Mutating a minibinder against prophage integrase IntA

The target is prophage integrase IntA from Gammaproteobacteria.

Target sequence: MGARATRLSDLKIKAAKPKDKDYTLTDGDGLQLRVRTNGSRLWNFNYIHPVTKKRINMGLGTFPELSLAHARKRTVEARELVAQGLGPKEQRDADRPAKKAATEHTFQNLATD

Starting binder sequence: SEEIEETIRQLRFRLEMADSWANPDDDEDSDFNDSPAFQRAQAEQYAEEAAETLDELIELLNA

Folding the sequences together gives this model.
Amino acid sequence: MGARATRLSDLKIKAAKPKDKDYTLTDGDGLQLRVRTNGSRLWNFNYIHPVTKKRINMGLGTFPELSLAHARKRTVEARELVAQGLGPKEQRDADRPAKKAATEHTFQNLATD
Amino acid sequence: SEEIEETIRQLRFRLEMADSWANPDDDEDSDFNDSPAFQRAQAEQYAEEAAETLDELIELLNA
Repeated sequence: MGARATRLSDLKIKAAKPKDKDYTLTDGDGLQLRVRTNGSRLWNFNYIHPVTKKRINMGLGTFPELSLAHARKRTVEARELVAQGLGPKEQRDADRPAKKAATEHTFQNLATD
Repeated sequence: SEEIEETIRQLRFRLEMADSWANPDDDEDSDFNDSPAFQRAQAEQYAEEAAETLDELIELLNA
């Protein structure tokens, strides 16, 4: 008898109380909500990096500042990048000028594809 | 079609996630792995989602 694998809802998130240890609630398609012992609730996108094949956890923001609907939209956008063979965390970092220059020197190996 | 191709990409994502959570032997000391029980639940959820996506794909192919 497995628990029904259901996506999150505002009701379910609001009912999730801090515990003695951090724990994670899963929405699906990579979206997770981490409930910290101090009560913070952090949105994360969990995915397999398309090049390195490592499981990556990418922070998206905090609940309730980032709503469930907006967190889902961000994961859709990030998952589309993964499908294109791009790392969404690296793409977000590349939008910053100083980091972008360093990243371009490191990331050039995909040009031969 | 674009809808079929998107469904295939979604299926691939869910299958890869299920496999990764079922075989957590590389850098698994992430704060986000929690426990072996959590890891199994993740693998099961992604596998269930993949099965749903496969059913959707079959419907699209039979339409």

All structures and binding outcomes here are computed predictions, with no experimental measurements behind them.

Problem 1. The starting binder is the first parent. Its Glu59, in helix 2, has no stable target contact. Classify the predicted effect of Glu59Asp on binding as increased, decreased, or unchanged.

Solution. Unchanged. The shorter aspartate keeps the charge and likewise finds no partner. The parent is kept.

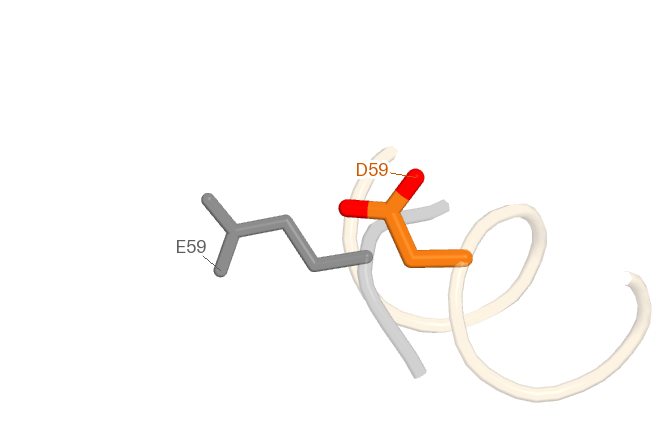
Glu59Asp, with the old side chain gray and the new one orange; target residues, blue in close-ups, are too distant to appear here. In every panel, a dashed line is a polar contact in that particular model; only those that persist from model to model count as bonds in the text.

Problem 2. Binder loop residue Asp31 grazes target Arg34, while Glu48 in helix 2 has no lasting contact. Does predicted binding get worse or better with Asp31Trp and Glu48Lys?

Solution. Most likely neither. Tryptophan only brushes target Arg34 and Asn57, so its large ring probably buries little surface. Lys48 finds no partner, and binder Gln42 stops packing against target Thr26. The parent stays.

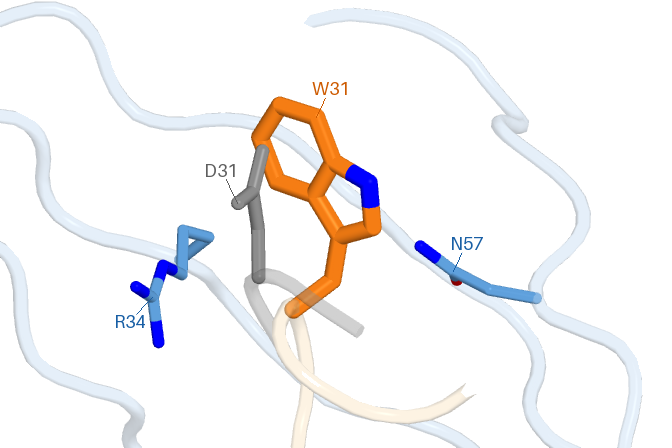
Asp31Trp with target Arg34 and Asn57.

Problem 3. Binder Phe13, in helix 1, nestles against target Asp29, Gly30, Phe45, Tyr47 and Arg79, while Asp31 grazes target Arg34. If we swap in Phe13Met and Asp31Trp, is the binder expected to hold on any differently?

Solution. Yes, it is predicted to lose hold, and the parent stays. The variant cannot be placed reliably. Since Asp31Trp is tolerated in variant 2, the likelier cause is trading a flat aromatic ring for flexible methionine.

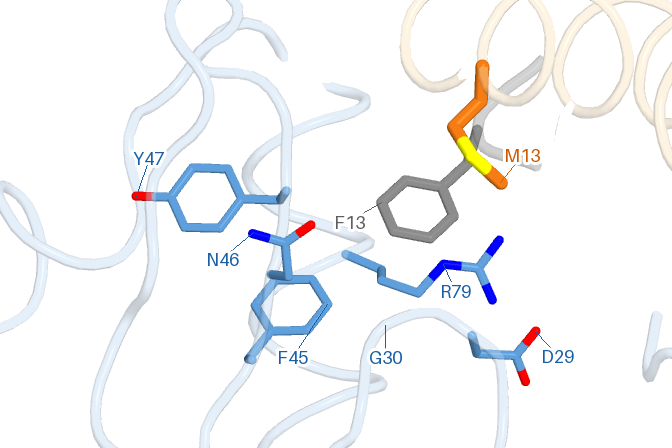
Phe13Met with target Asp29, Gly30, Phe45, Asn46, Tyr47 and Arg79.

Problem 4. Binder Met17, in helix 1, lies against target Asn46, Tyr47 and Ile48; binder loop residue Asn33 has no stable contact. Hypothetically, would Met17Thr with Asn33Trp make binding worse or better?

Solution. Worse, by prediction, so both are dropped. No dependable binding arrangement emerges. Threonine is shorter than methionine and less suited to a helix, which may matter, but the two mutations are not separated.

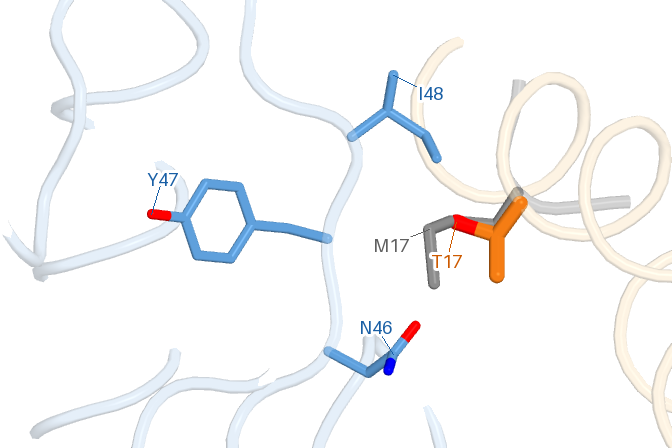
Met17Thr with target Asn46, Tyr47 and Ile48.

Problem 5. Binder Trp21, in helix 1, hydrogen-bonds to target Asn46 and rests against target Arg55. Binder Gln45, in helix 2, skims target Ala5, Thr26, Asp27 and Gly28. Would Trp21Glu with Gln45Leu help or hurt the modelled interaction?

Solution. Hurt, and the parent stays. The variant's placement is uncertain. Glutamate offers neither tryptophan's broad face nor its hydrogen-bond donor, a plausible cause, although leucine may contribute.

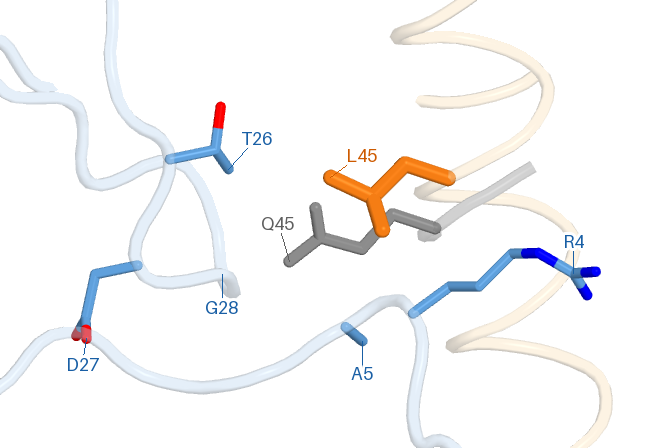
Gln45Leu with target Arg4, Ala5, Thr26, Asp27 and Gly28.

Problem 6. Binder Ser20, in helix 1, sits against target Ile48 and makes both side-chain and backbone hydrogen bonds with target Arg55. What happens to computed affinity when Ser20Ala is introduced?

Solution. Computed affinity falls, and the parent stays. No reliable complex emerges, but this mutation stands alone and removes only a hydroxyl, suggesting that its hydrogen bond to target Arg55 matters.

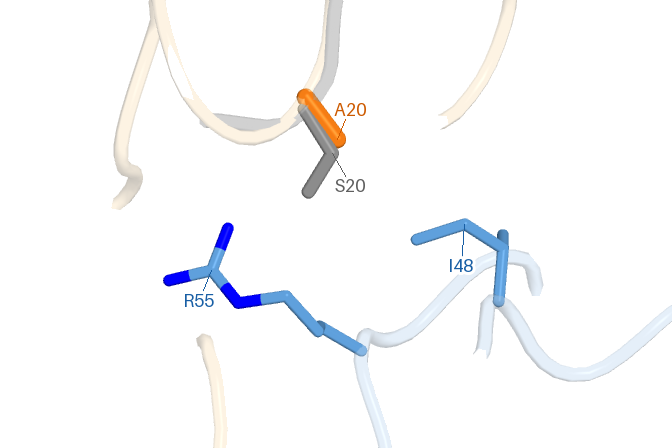
Ser20Ala laid onto the parent's pose, with target Ile48 and Arg55.

Problem 7. In binder helix 2, Tyr46 hydrogen-bonds to the backbone of target Gly30, and Glu49 lies near the similarly charged target Asp29. Classify the predicted effect of Tyr46Met with Glu49Phe on binding as increased, decreased, or unchanged.

Solution. Unchanged. Met46 only skims target Asp29 and Gly30, while Phe49 settles against target Ala5, Arg7, Asp27 and Gly28. Binder Asp27 loses its salt bridge to target Lys54. New packing and less repulsion may offset the lost polar bonds. The parent stays.

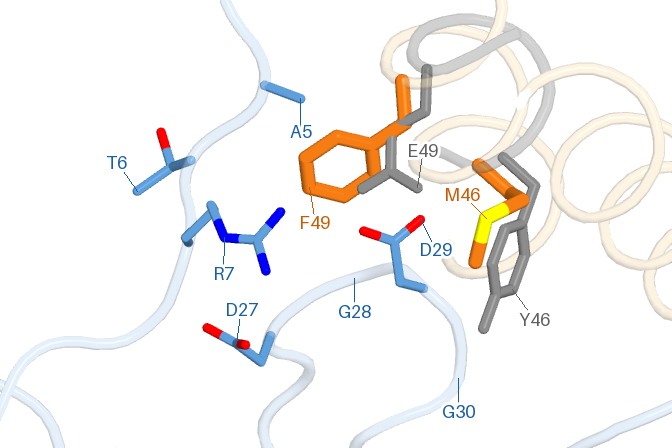
Tyr46Met and Glu49Phe with target Ala5 to Arg7 and Asp27 to Gly30.

Problem 8. In binder helix 2, Phe38 rests on target Thr24, and Tyr46 bonds to the backbone of target Gly30. Can you tell whether predicted binding gets worse or better with Phe38Gln and Tyr46His?

Solution. Worse, most likely, so neither is kept. The bound arrangement is unresolved. Polar glutamine may pack poorly, or histidine may fall short of the backbone that tyrosine reaches; either could be responsible.

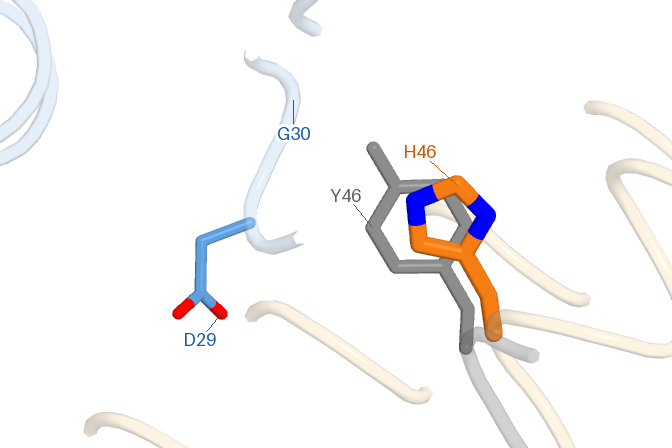
Tyr46His with target Asp29 and Gly30.

Problem 9. Binder Glu16, in helix 1, lightly contacts target Ile48 and Lys53. If we swap in Glu16Gln, does the modelled binder hold on any differently?

Solution. Not really; the prediction is about the same. Glutamine brushes only target Ile48. With no salt bridge here in this parent, the charge probably contributes little. The parent stays.

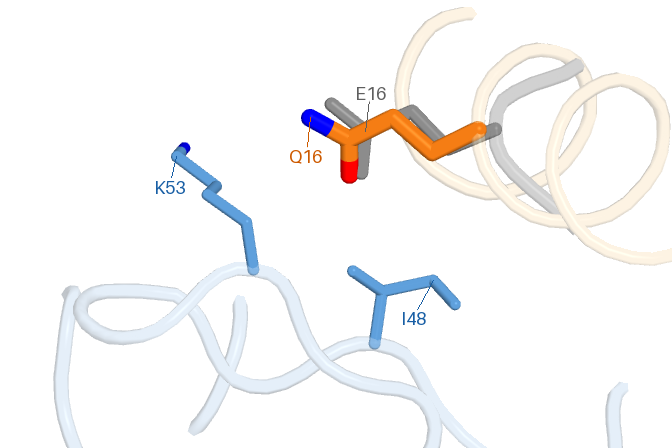
Glu16Gln with target Ile48 and Lys53.

Problem 10. In binder helix 2, Phe38 covers target Thr24, while Glu48 has no lasting partner. Hypothetically, would Phe38Pro with Glu48Gln make binding worse or better?

Solution. Worse, by prediction, and both are discarded. The variant has no trustworthy placement. Position 48 tolerates lysine in variant 2, so suspicion falls on proline, which removes the aromatic ring and can distort a helix.

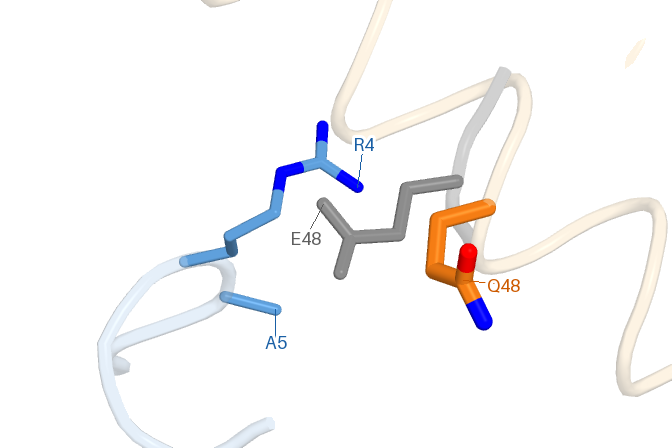
Glu48Gln with target Arg4 and Ala5.

Problem 11. Binder Arg9, in helix 1, leans on target Ala83; binder loop residue Asp34 has no stable contact. Would Arg9Ala with Asp34Glu help or hurt the predicted interaction?

Solution. Help, and this variant becomes the parent. Ala9 grazes target Ala83, and Glu34 just reaches target Arg34. Binder Glu16 now packs against target Ile48 and forms a salt bridge with target Lys53. Binder Glu52 gains a bridge to target Arg4, while binder Asp27 loses its bridge to target Lys54. Less bulk at 9 or a longer acid at 34 may let the binder settle better, but neither is tested alone.

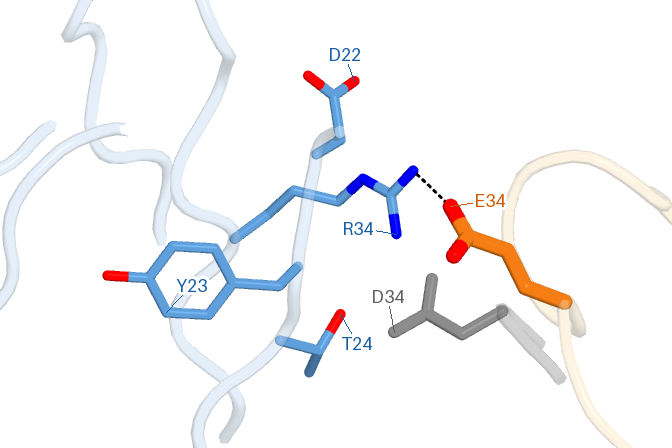
Asp34Glu with target Asp22, Tyr23, Thr24 and Arg34.

Problem 12. Binder Gln42, in helix 2, hydrogen-bonds to target Thr26. What happens to expected affinity when Gln42Thr is introduced?

Solution. Expected affinity holds steady. The shorter threonine merely brushes target Thr26, while binder Trp21 regains a hydrogen bond to target Asn46. The lost bond seems either minor or compensated. The parent stays.

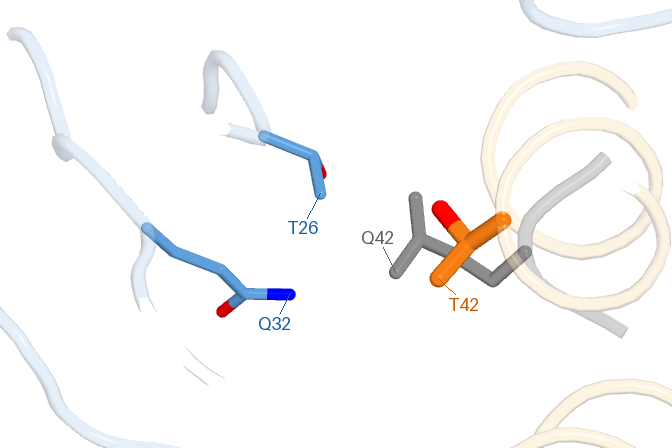
Gln42Thr with target Thr26 and Gln32.

Problem 13. Binder loop residue Glu34 grazes target Arg34, and Gln45 in helix 2 skims target Ala3, Thr26 and Gly28. Classify the predicted effect of Glu34Asn with Gln45Lys on binding as increased, decreased, or unchanged.

Solution. Unchanged. Lys45 hydrogen-bonds to the backbone of target Thr6 and lies against target Thr26. However, Asn34 has no stable contact, and binder Glu52 loses its bridge to target Arg4. Gains and losses may cancel, and the parent stays.

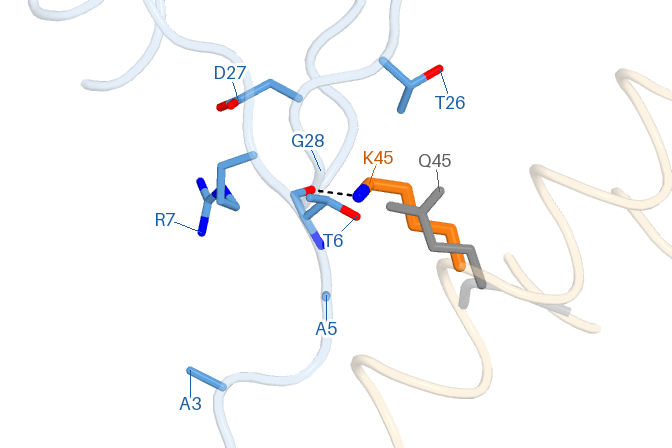
Gln45Lys with target residues including Thr6 and Thr26.

Problem 14. Binder Ala9, in helix 1, lightly contacts target Ala83, and binder loop residue Asp31 makes a backbone hydrogen bond with target Arg34. Does predicted binding get worse or better with Ala9Tyr and Asp31Gln?

Solution. Much worse, most likely, and the parent stays. No reliable complex shows why. A rigid tyrosine may crowd a spot that accommodates alanine or flexible arginine, or glutamine may unsettle the loop.

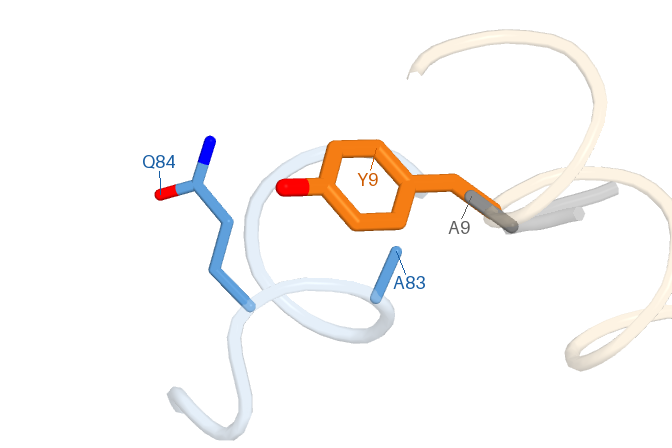
Ala9Tyr with target Ala83 and Gln84.

Problem 15. Binder Glu49, in helix 2, places a negative charge near target Asp29. If we swap in Glu49Asp, is the binder expected to hold on any differently?

Solution. Yes, it is predicted to hold on better and becomes the parent. Asp49 remains near target Asp29, and binder Trp21 regains its hydrogen bond to target Asn46. The shorter side chain may ease the fit, but the contacts do not fully explain this, since that bond also returns in variant 12 without a gain.

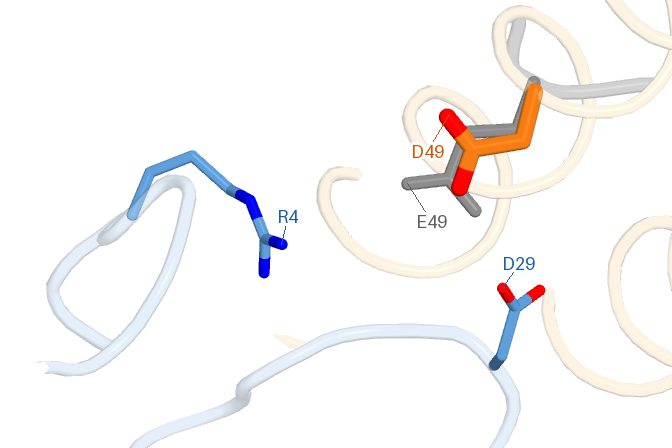
Glu49Asp with target Arg4 and Asp29.

Problem 16. In this parent, neither Glu52 nor Glu59 of helix 2 keeps a target contact. Hypothetically, would Glu52Ala with Glu59Asp make binding worse or better?

Solution. Neither better nor worse, by prediction. The replacements also lack stable contacts, which probably explains the indifference, although binder Phe13 picks up packing against target Gly30. The parent stays.

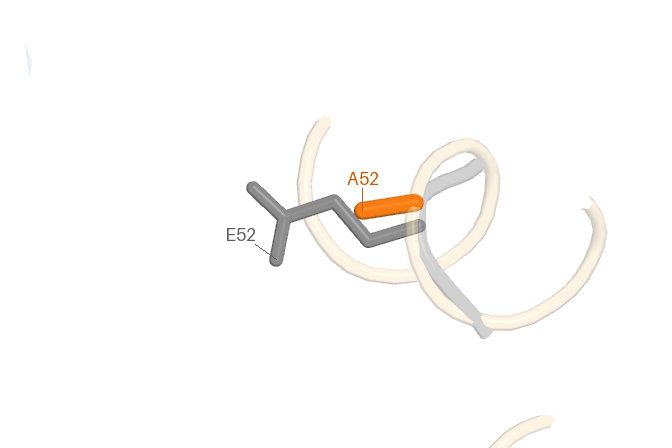
Glu52Ala, with no target residue near enough to draw.

Problem 17. Binder Glu16, in helix 1, rests on target Ile48 and pairs with target Lys53. Binder loop residue Phe32 lies against target Gln32 and Asn57. Would Glu16Ser with Phe32Asp help or hurt the modelled interaction?

Solution. Hurt, badly, so both are dropped. The binder shifts: Ser16 only grazes target Ile48, Asp32 has no lasting contact, and binder Arg14 approaches the like charge of target Arg4. Losing a salt bridge and aromatic packing together is the likely cause, with each mutation's share unknown.

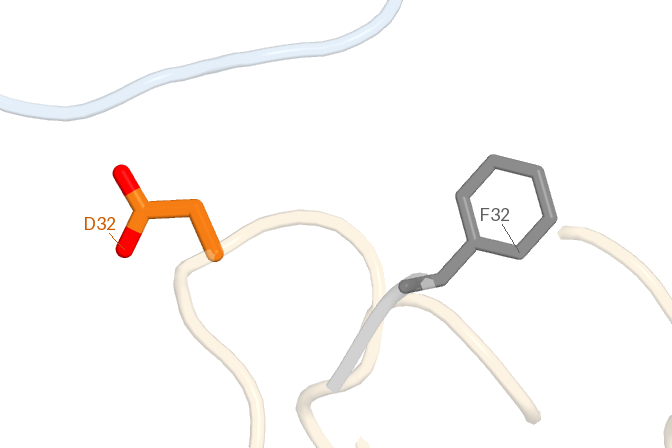
Phe32Asp, with the old binder laid onto the new pose and no target residue near enough to draw.

Problem 18. Binder loop residue Glu28 lies against target Arg55, and Phe38 in helix 2 covers target Thr24 and Thr26. What happens to predicted affinity when Glu28Asp and Phe38Pro are introduced?

Solution. Predicted affinity falls sharply, and the parent stays. Asp28 still meets target Arg55, but Pro38 has no stable contact. The binder shifts, its Glu16 losing packing against target Ile48 and its Phe13 gaining target Gly30. As in variant 10, proline is the likelier cause, though it is not tested alone.

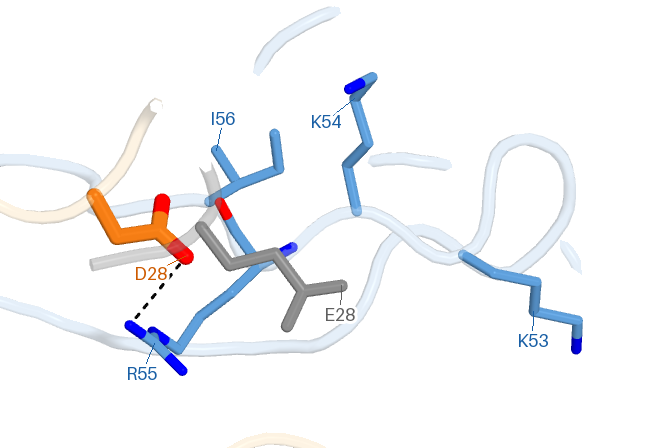
Glu28Asp with target Lys53, Lys54, Arg55 and Ile56.

Problem 19. Neither binder loop residue Pro24 nor Glu52 in helix 2 has a stable target contact. Classify the predicted effect of Pro24Gly with Glu52Ala on binding as increased, decreased, or unchanged.

Solution. Increased, and both mutations are kept. Neither new residue holds a target contact, but others adjust. Binder Met17 packs against target Arg55, binder Asp25 gains a backbone hydrogen bond to that arginine as binder Ser20 loses one, and binder Asp27 hydrogen-bonds to target Asn46. Glycine may free the loop to fit the target's strands. The neutral result of variant 16, which includes Glu52Ala, supports this reading without proving it.

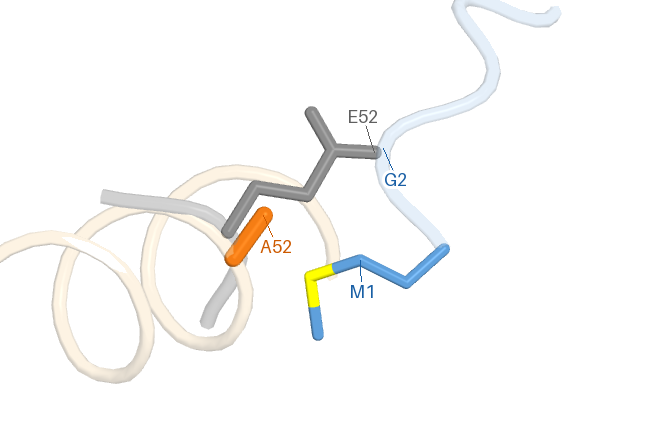
Glu52Ala with target Met1 and Gly2.

Variant 19 is the best design overall. It carries Arg9Ala, Pro24Gly, Asp34Glu, Glu49Asp and Glu52Ala, and is predicted to bind far better than the starting design, through a confidently modelled interface.

Final binder sequence: SEEIEETIAQLRFRLEMADSWANGDDDEDSDFNESPAFQRAQAEQYAEDAAATLDELIELLNA

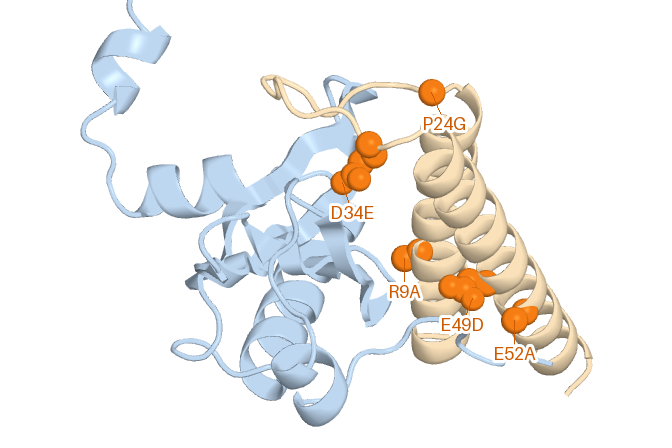
The final complex, with the target pale blue, the binder pale orange, and side chains that differ from the start as orange spheres.

In binder helix 1, the predictions favor aromatic Phe13 against target Phe45, Tyr47 and Arg79, long nonpolar Met17 along target Asn46 to Ile48, and Trp21 between target Asn46 and Arg55. Those preferences come from paired mutations, whereas the value of the Ser20 hydroxyl, which bonds to target Arg55, is isolated. Binder Arg14 and Glu16 supply charges complementary to target Asp29 and Lys53.

In the binder loop, they favor acidic residues facing the target's basic strands, possibly helped by flexible Gly24. Binder Asp25, Asp27 and Glu28 gather around target Arg55, while aromatic Phe32 and acidic Glu34 meet target Arg34. In helix 2, they favor aromatic Phe38 over target Thr24 and Thr26, and aspartate over glutamate at 49. Binder Tyr46 supplies a hydrogen bond to target Gly30, though new packing nearby may replace it.

The predictions argue against removing the Ser20 hydroxyl and, less directly, against shrinking the large packing residues or placing proline at 38 or tyrosine at 9. Binder positions 42 and 59 tolerate the changes tried, but residues without target contacts still deserve attention, because they may shape how their neighbors meet the target.